A nanobody on the basic and greasy face of a TRAM domain

The target is a TRAM domain-containing protein from Bacillales, and the binder is a nanobody of 120 residues. Both chains are numbered sequentially from their first residue.

Target sequence: MVKTGQTVPLKIKRLGINGEGIGYFKRLIIFVPYALPKEEVLVKITKATPRYAEGELIKVKKTSKDRVVAPCPVYYECGGCQLQHLA

Starting nanobody: QVQLQESGGGLVQAGGSLRLSCAASGSDETFDFMDWDRQAPGKQRELVATIDDDGDADYADSVKGRFTISRDNAKNTVYLQMNSLKPEDTAVYYCNALLLDYYNRLYDYWGQGTQVTVSS

Here is the predicted structure of the unmutated complex.
């Protein structure tokens, strides 16, 4: 089980219906907005339950070919530029 | 309608081996995780081993090197090979499957359990 504030490494497997990245950590499903499939990321846990967690994307260690440079300079901090990272 | 059915439990002497199986019926979906948990008398249920849909496994420290989890996604079946069994492994073993569907609905399914008893 993870704790809020914990940093975990994560490989993103797919997108959820709302465009968020979905990855696995041990027995947990972790939702990570703005992460793309096949990316390897560092995630700060913001909500934790026994079977799922939500996380904030801290760093993209291995990027997707589909990632584009977002025109919004606060893209990773504010959430106001949703889905601009997709090609 | 999704049902998990464990099998392979029983009585075994210390140092022996058992192989547990758990078949899922009622869904064609590949589960995100299939796990084995166990509960010994007077203790809380604990994770033994977990395996994701790509076959990446993780284990409790108490069973590392002795137990191996595997799965067959075509059969929706998870296995636990238990070697070098100790009396401390005596417990009811539960199969668990976790599914996140297309609509982000989370389903957490549990089997009824199978008894493993390790005699000294």
């Amino acid at each position: 089980m993870v704790k809020t504030g914990q940093t975990v490494p994560l490989k993103i497997k797919r997108l959820g219906i709302n465009g968020e990245g979905i990855g696995y950590f041990k027995r947990l499903i972790i939702f990570v907005p703005y992460a793309l499939p096949k990316e390897e990321v560092l995630v700060k846990i913001t909500k934790a339950t026994p079977r799922y967690a939500e996380g904030e994307l801290i760093k993209v260690k291995k990027t997707s070919k589909d990632r584009v440079v977002a025109p919004c300079p606060v893209y990773y901090e504010c959430g106001g530029c949703q889905l601009q990272h997709l090609a | 309608q999704v049902q998990l059915q464990e099998s392979g439990g029983g009585l075994v002497q210390a140092g022996g081996s058992l192989r547990l199986s758990c078949a899922a019926s009622g869904s064609d979906e590949t589960f995100d995780f299939m796990d084995w948990d166990r509960q010994a008398p007077g203790k809380q249920r604990e994770l033994v081993a977990t395996i994701d849909d790509d076959g990446d496994a993780d284990y409790a420290d108490s069973v590392k090197g002795r137990f191996t989890i595997s799965r067959d996604n075509a059969k929706n079946t998870v296995y636990l090979q238990m070697n070098s069994l100790k009396p401390e492994d005596t417990a009811v073993y539960y199969c668990n499957a976790l599914l996140l569907d297309y609509y982000n609905r989370l389903y957490d399914y549990w089997g009824q359990g199978t008894q493993v008893t390790v005699s000294s």

What does the binder cover on this target? It covers a face made mostly of strands, where positive charge sits beside greasy and aromatic side chains. Target Lys13, Arg14, Arg27 and Arg51 supply the charge; Ile22, Tyr24, Leu28, Ile29, Phe31 and Tyr52 supply the greasy and aromatic surface, with Ile17 and Glu20 nearby. The starting nanobody meets the charges with aspartates, mainly in CDR1 and CDR2, and the greasy part with Phe33 of CDR1 and leucines of CDR3. The structures are computed, and every verdict on binding is read from those modelled interfaces, not from an experiment. Each step below changes the baseline, meaning the best design so far.

1. What happens when the CDR2 aspartate at binder position 52 becomes its neutral relative, asparagine, in the mutation D52N? The predicted effect is strongly positive, and D52N joins the baseline. The listed contact hardly explains this: Asp52 lies against target Tyr24, and Asn52 does the same. One possible reason is that position 52 sits beside Asp53 and Asp54 in sequence, so removing one negative charge may ease repulsion within the loop.

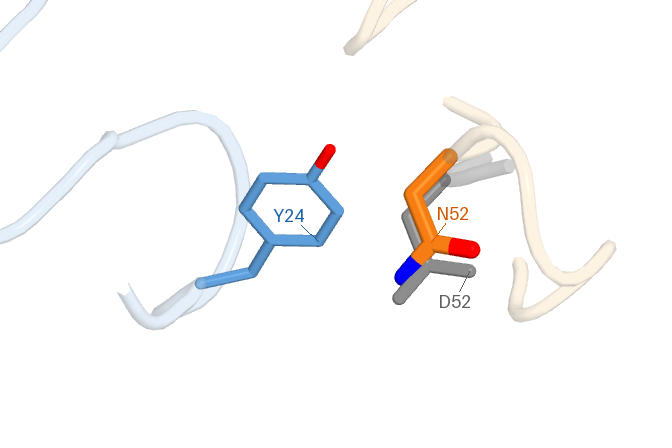
Close-up of D52N, with the old side chain in gray, the new one in orange and target Tyr24 in blue. Here and below, any dashes link polar atoms that lie close in one sampled model; only those that persist from model to model count as bonds in the text.

2. Can the CDR1 phenylalanine at position 33 take on a hydroxyl group, as in F33Y? The mutation is predicted to be harmful, so the baseline keeps Phe33. Phe33 covers target Tyr24, Lys26, Arg27, Leu28 and Ile29. Tyr33 keeps all of these and adds hydrogen bonds to the backbone of target Phe25, Lys26 and Leu28, while binder Asn96 loses its hydrogen bond to Arg27. The new bonds evidently don't pay in the model; perhaps a larger, more polar ring suits this mostly greasy spot less well.

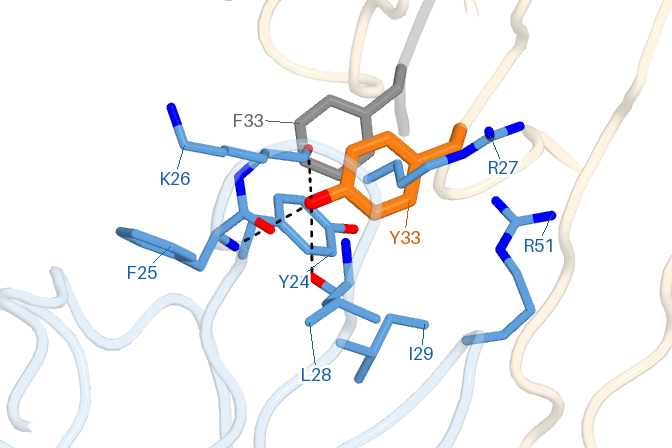
Close-up of F33Y with target residues Tyr24, Phe25, Lys26, Arg27, Leu28, Ile29 and Arg51.

3. How much depends on the CDR3 tyrosine at position 103 when Y103E swaps its ring for a negative charge? Predicted binding is unchanged, and the baseline stays as it is. Tyr103 touches only target Ile17, and Glu103 still rests against that residue. A contact with a single target side chain probably contributes little here, whichever of the two residues makes it.

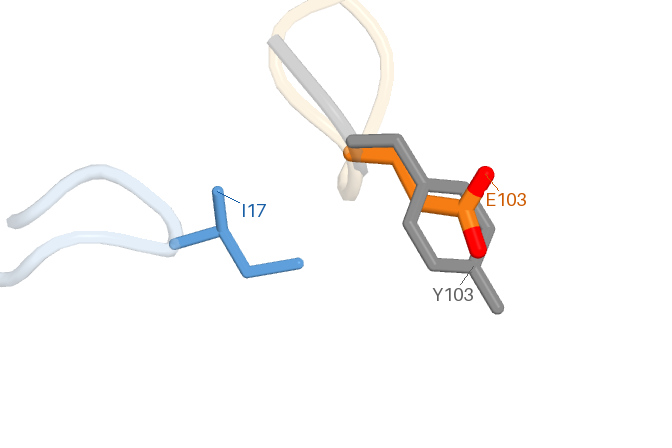
Close-up of Y103E beside target Ile17.

4. What if CDR1 and CDR3 change together, with F33L trimming the aromatic ring and D108K reversing a charge? The pair is predicted to be severely damaging and is not kept. In the baseline, Phe33 spreads over Tyr24 to Ile29 of the target, and Asp108 forms a salt bridge with target Arg51. With both mutations the model no longer settles on a reliable arrangement, so no new contacts can be read. Lysine facing arginine would be expected to repel, but the step cannot divide the blame between the two changes.

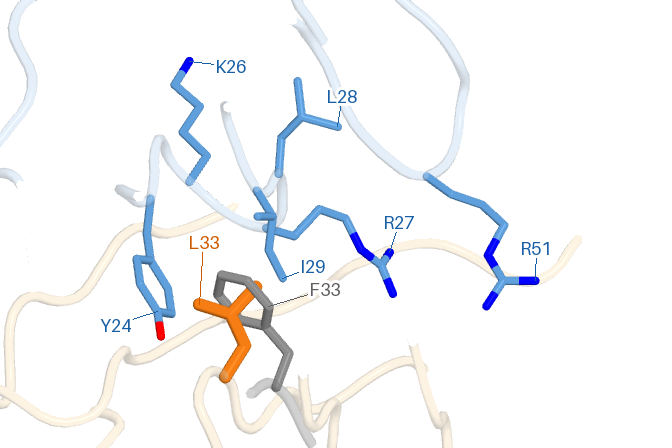
Close-up of F33L with target residues Tyr24, Lys26, Arg27, Leu28, Ile29 and Arg51.

5. Do two modest substitutions, T50N in CDR2 and L106V in CDR3, fit the same surface? There is a predicted loss, and neither enters the baseline. Thr50 lies against target Arg27, whereas Asn50 makes only faint contact with Lys26 and Arg27. Val106 keeps the contact that Leu106 has with target Tyr52. Elsewhere, binder Asn104 gains contact with Phe31 and Phe33 loses Ile29. The weaker hold at position 50 may contribute, though the two mutations are not separated.

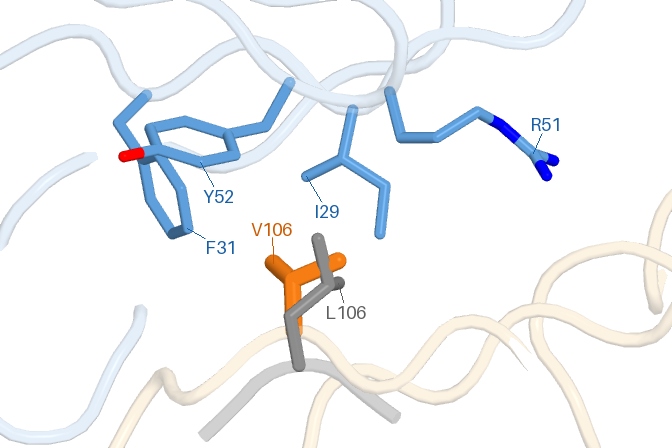
Close-up of L106V with target residues Ile29, Phe31, Arg51 and Tyr52.

6. Could a larger greasy side chain in CDR3, L106F, go well with a smaller polar one in CDR2, D54S? Together they are predicted to be harmful, and the baseline is retained. Phe106 reaches Ile29 and Phe31 as well as Tyr52, the only target residue Leu106 touches, but binder Leu98 gives up its own contact with Ile29. Meanwhile Asp54's salt bridge with target Lys13 becomes a hydrogen bond from Ser54. Losing a charge opposite lysine is a plausible cost, although its share is not isolated.

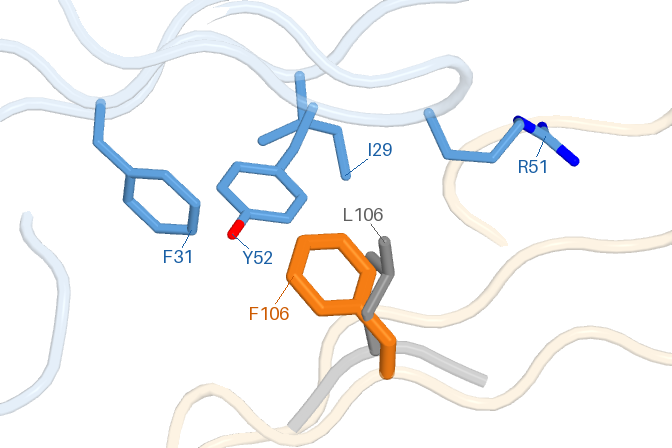
Close-up of L106F with target residues Ile29, Phe31, Arg51 and Tyr52.

7. Does the neighboring CDR3 tyrosine, at position 102, tolerate glutamate in the mutation Y102E? It is predicted to be tolerated, with no real change in binding, and the baseline is left alone. Tyr102 rests on target Ile17, while Glu102 only grazes it. Since this contact can weaken without a predicted penalty, it is probably a minor part of the interface.

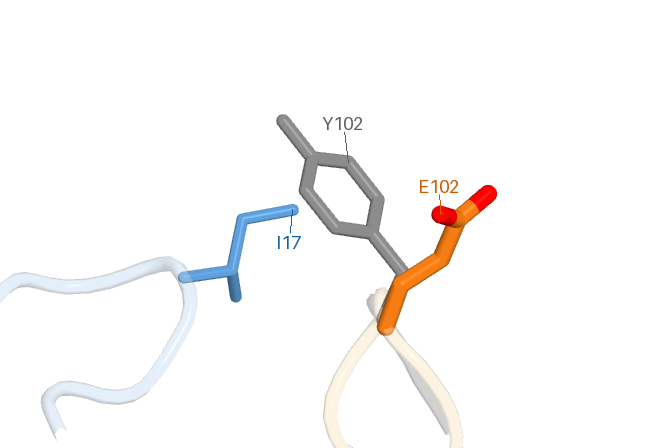
Close-up of Y102E beside target Ile17.

8. Is there room for an aromatic ring at CDR3 position 100, where L100F replaces a leucine? Predicted binding is greatly reduced, and Leu100 stays in the baseline. Leu100 covers target Ile22, Ile29 and Phe31. Phe100 keeps the last two but exchanges Ile22 for Tyr52, and binder Asn96 loses its hydrogen bond to Arg27. The bulkier, flat ring probably fits this greasy patch less well than leucine does.

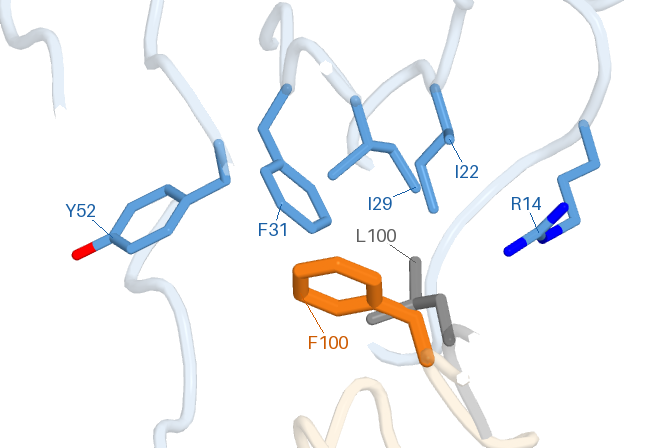
Close-up of L100F with target residues Arg14, Ile22, Ile29, Phe31 and Tyr52.

9. What follows if the aspartate returns to position 52 as N52D while CDR1 loses one through D32N? The predicted effect is negative, so Asp32 and Asn52 both remain. Asn32 keeps the hydrogen bond to target Tyr24 and the contact with Ile29, but not the salt bridge with Arg14. Asp52 gains a salt bridge with Lys13, just as Asp53 loses its own. The charge pairing with Lys13 thus seems to move rather than grow, while the one with Arg14 disappears; which mutation costs more remains open.

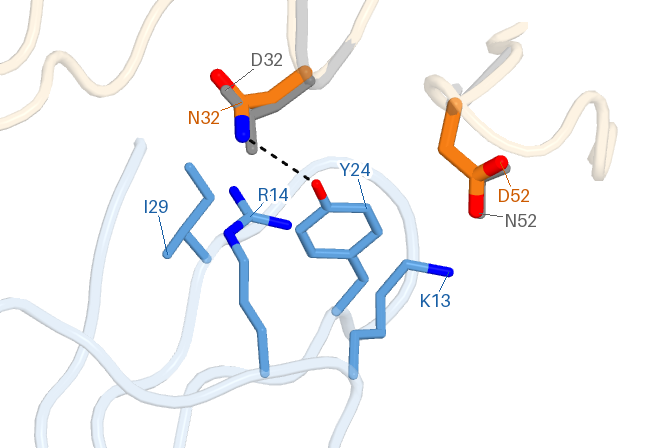
Close-up of D32N and N52D with target residues Lys13, Arg14, Tyr24 and Ile29.

10. Can the interface spare polar groups in two loops at once, with D53N in CDR2 and N104G in CDR3? The double change is predicted to be damaging and is set aside. Asn53 keeps the hydrogen bond to target Tyr24 and the contact with its ring, but the salt bridge with Lys13 is gone. Asn104 hydrogen-bonds to target Glu20, and Gly104, with no side chain to offer, holds nothing steadily. Either loss could matter, and the step does not tell them apart.

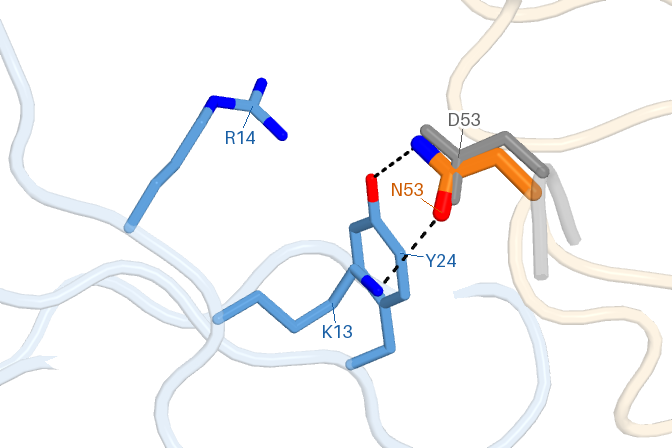
Close-up of D53N with target residues Lys13, Arg14 and Tyr24.

11. What does the target make of D54G in CDR2 combined with L100M in CDR3? A loss is predicted, and the baseline does not move. Met100 covers the same Ile22, Ile29 and Phe31 as Leu100. Gly54, however, has no steady contact where Asp54 forms a salt bridge with Lys13. Binder Asn104 also gains Phe31, and Phe33 loses Ile29. The missing charge is the clearer suspect, but methionine cannot be cleared.

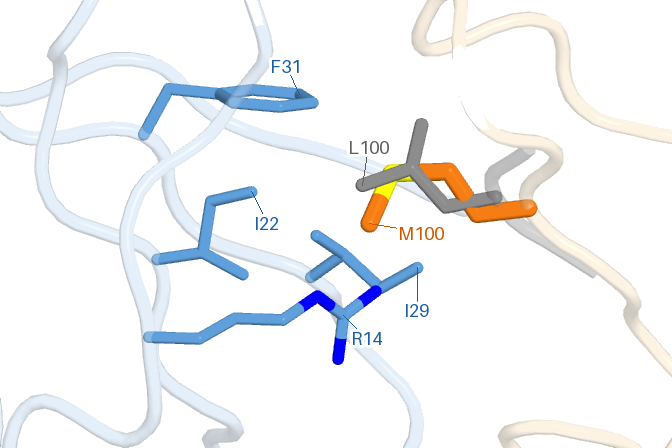
Close-up of L100M with target residues Arg14, Ile22, Ile29 and Phe31.

12. Would larger aromatic side chains in both greasy spots, F33W in CDR1 and L100F in CDR3, cover more of the surface? The pair is predicted to be strongly harmful, and the baseline keeps Phe33 and Leu100. No dependable placement emerges from the model, so the old contacts, Phe33 on Tyr24 to Ile29 and Leu100 on Ile22, Ile29 and Phe31, have no readable successors. L100F is already costly alone, which leaves the effect of tryptophan unknown.

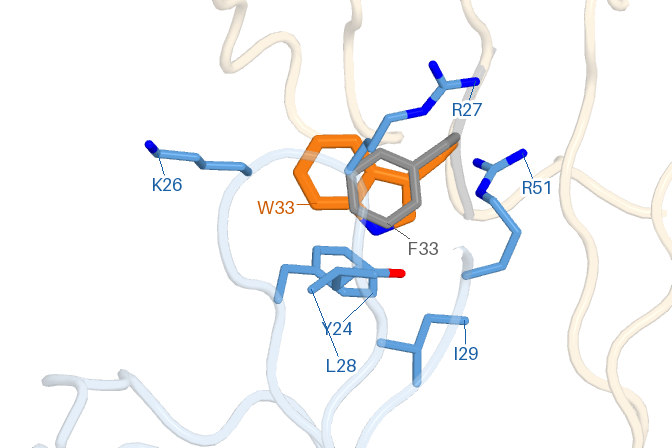
Close-up of F33W, with the variant laid onto the earlier design's pose, and target residues Tyr24, Lys26, Arg27, Leu28, Ile29 and Arg51.

13. What if position 33 in CDR1 receives the rigid proline of F33P? The change is predicted to be severely damaging, and it is dropped. Phe33's broad contact with target Tyr24, Lys26, Arg27, Leu28 and Ile29 has no trustworthy replacement, because the modelled complex becomes uncertain. Proline lacks the aromatic ring and also restricts the chain, so either property may be to blame.

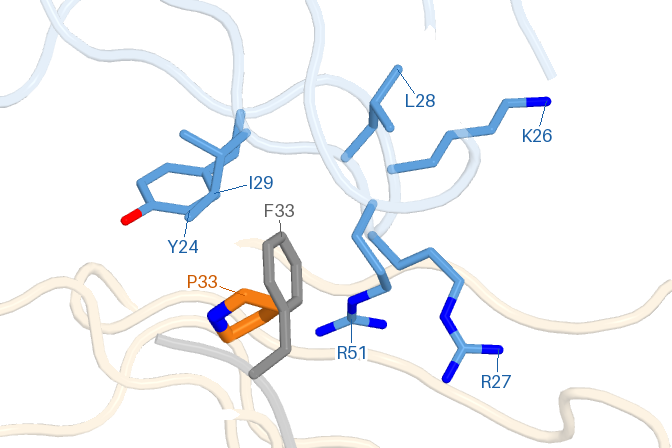
Close-up of F33P with target residues Tyr24, Lys26, Arg27, Leu28, Ile29 and Arg51.

14. Can charge and ring trade places within CDR1, with F33E and D35Y? Predicted binding falls sharply, and both original residues stay. Glu33 touches only target Tyr24. Tyr35 lies against Arg27, where Asp35 forms salt bridges with Arg27 and Arg51. New contacts appear, including a salt bridge from binder Asp56 to Lys11, but Leu47 and Thr50 lose Arg27 and Asp32 loses Ile29. Removing the negative charge opposite two arginines likely hurts, though the share of each mutation is unknown.

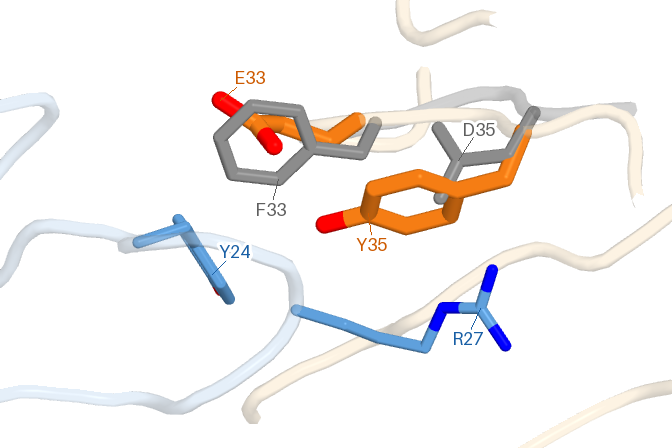
Close-up of F33E and D35Y, with the old binder laid onto the new pose, and target residues Tyr24 and Arg27.

15. How does CDR3 respond when N104D adds a negative charge and D108E lengthens an existing acid? There is a clear predicted gain, and both mutations join D52N in the baseline. Asn104's hydrogen bond to target Glu20 gives way to contacts with Gly16, Ile17 and Phe31 and a hydrogen bond to the backbone of Ile17. Glu108 keeps the salt bridge with Arg51. Asn96 loses its bond to Arg27, and Asp104 sits near the like-charged Glu20, so the gain comes despite some drawbacks. The broader contact at position 104 may help, but the pair is not separated.

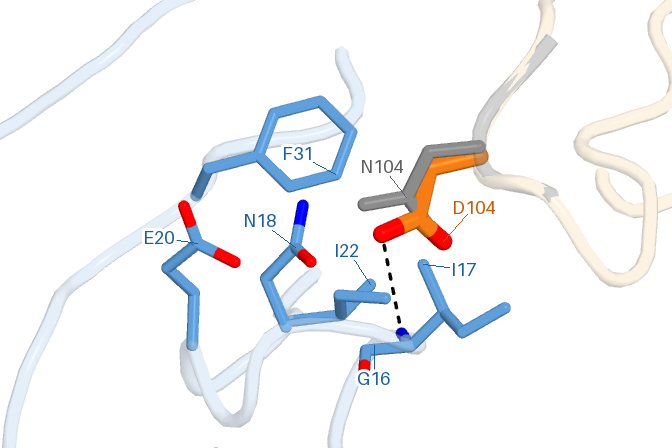
Close-up of N104D with target residues Gly16, Ile17, Asn18, Glu20, Ile22 and Phe31.

16. Are the CDR3 leucines interchangeable with other greasy residues, as L98V and L106M would require? Together they are predicted to be severely harmful, and the baseline holds. Leu98 covers target Ile29 and Arg51, and Leu106 covers Tyr52; for Val98 and Met106 the model offers no dependable position. Valine's smaller size may leave Ile29 and Arg51 less well covered, but the contacts cannot say which change matters more.

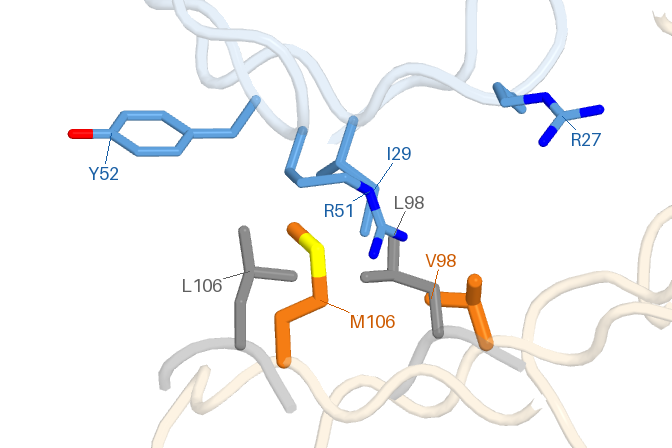
Close-up of L106M and L98V with target residues Arg27, Ile29, Arg51 and Tyr52.

17. What does the CDR3 asparagine at position 96 contribute, if N96A cuts it back to a methyl group? A large predicted loss follows, and Asn96 stays. In the current baseline its hydrogen bond goes to target Arg51, and Ala96 has no steady contact in its place. As this is a single mutation, the loss points to the polar side chain itself, probably through that bond.

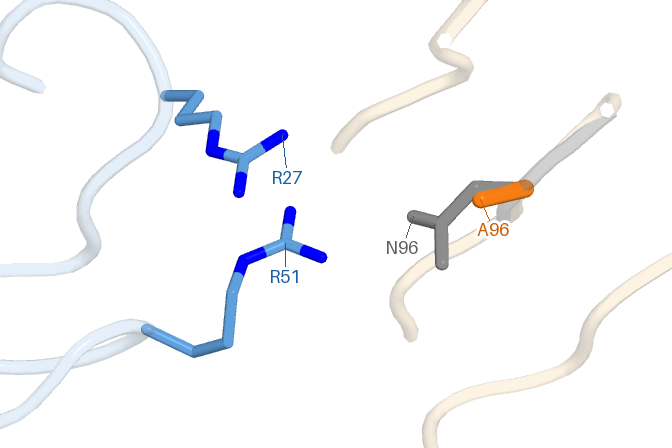
Close-up of N96A with target residues Arg27 and Arg51.

18. Does a greasier residue at CDR1 position 30, T30I, alter anything? Predicted binding is unchanged, and the mutation is not adopted. Neither Thr30 nor Ile30 has a steady contact with the target, which fits the flat result.

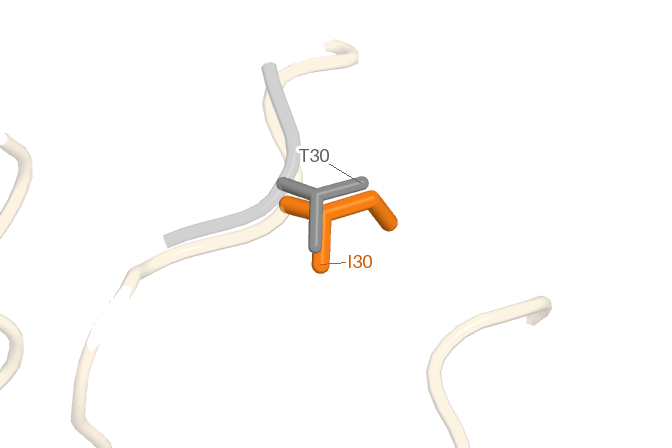
Close-up of T30I, where no target residue is close enough to be drawn.

Which design stands at the end? It is the one from step 15, carrying D52N, N104D and D108E, and its predicted binding is far better than that of the start.

Final nanobody: QVQLQESGGGLVQAGGSLRLSCAASGSDETFDFMDWDRQAPGKQRELVATINDDGDADYADSVKGRFTISRDNAKNTVYLQMNSLKPEDTAVYYCNALLLDYYDRLYEYWGQGTQVTVSS

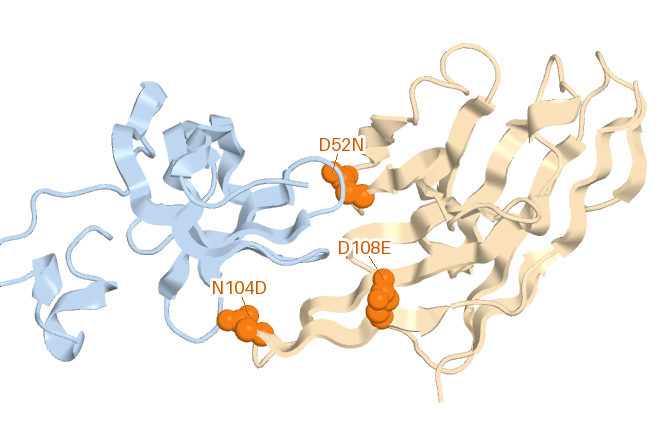
The whole final complex, with the target in pale blue, the binder in pale orange and the side chains that differ from the start as orange spheres.

What, then, does this target want from a binder? The predictions favor a phenylalanine at position 33, over Tyr24 to Ile29: tyrosine and proline each lose on their own, and leucine, tryptophan and glutamate fail in company. They favor leucine at 100, where phenylalanine alone is costly, and asparagine at 96, facing Arg51. Leucines at 98 and 106 look worth keeping, though they were changed only in pairs.

Acids suit the positive patches: Asp32 by Arg14, Asp35 by Arg27 and Arg51, Asp53 and Asp54 by Lys13, and an acid at 108 by Arg51. Every step that removes one of these acids loses, but always alongside another mutation. More negative charge is not always better, since asparagine is preferred at 52. Aspartate at 104 comes with a gain, shared with D108E. Positions 30, 102 and 103 tolerate the changes tried. What the predictions advise against is bulk at 100, loss of the ring at 33, and loss of the polar side chain at 96.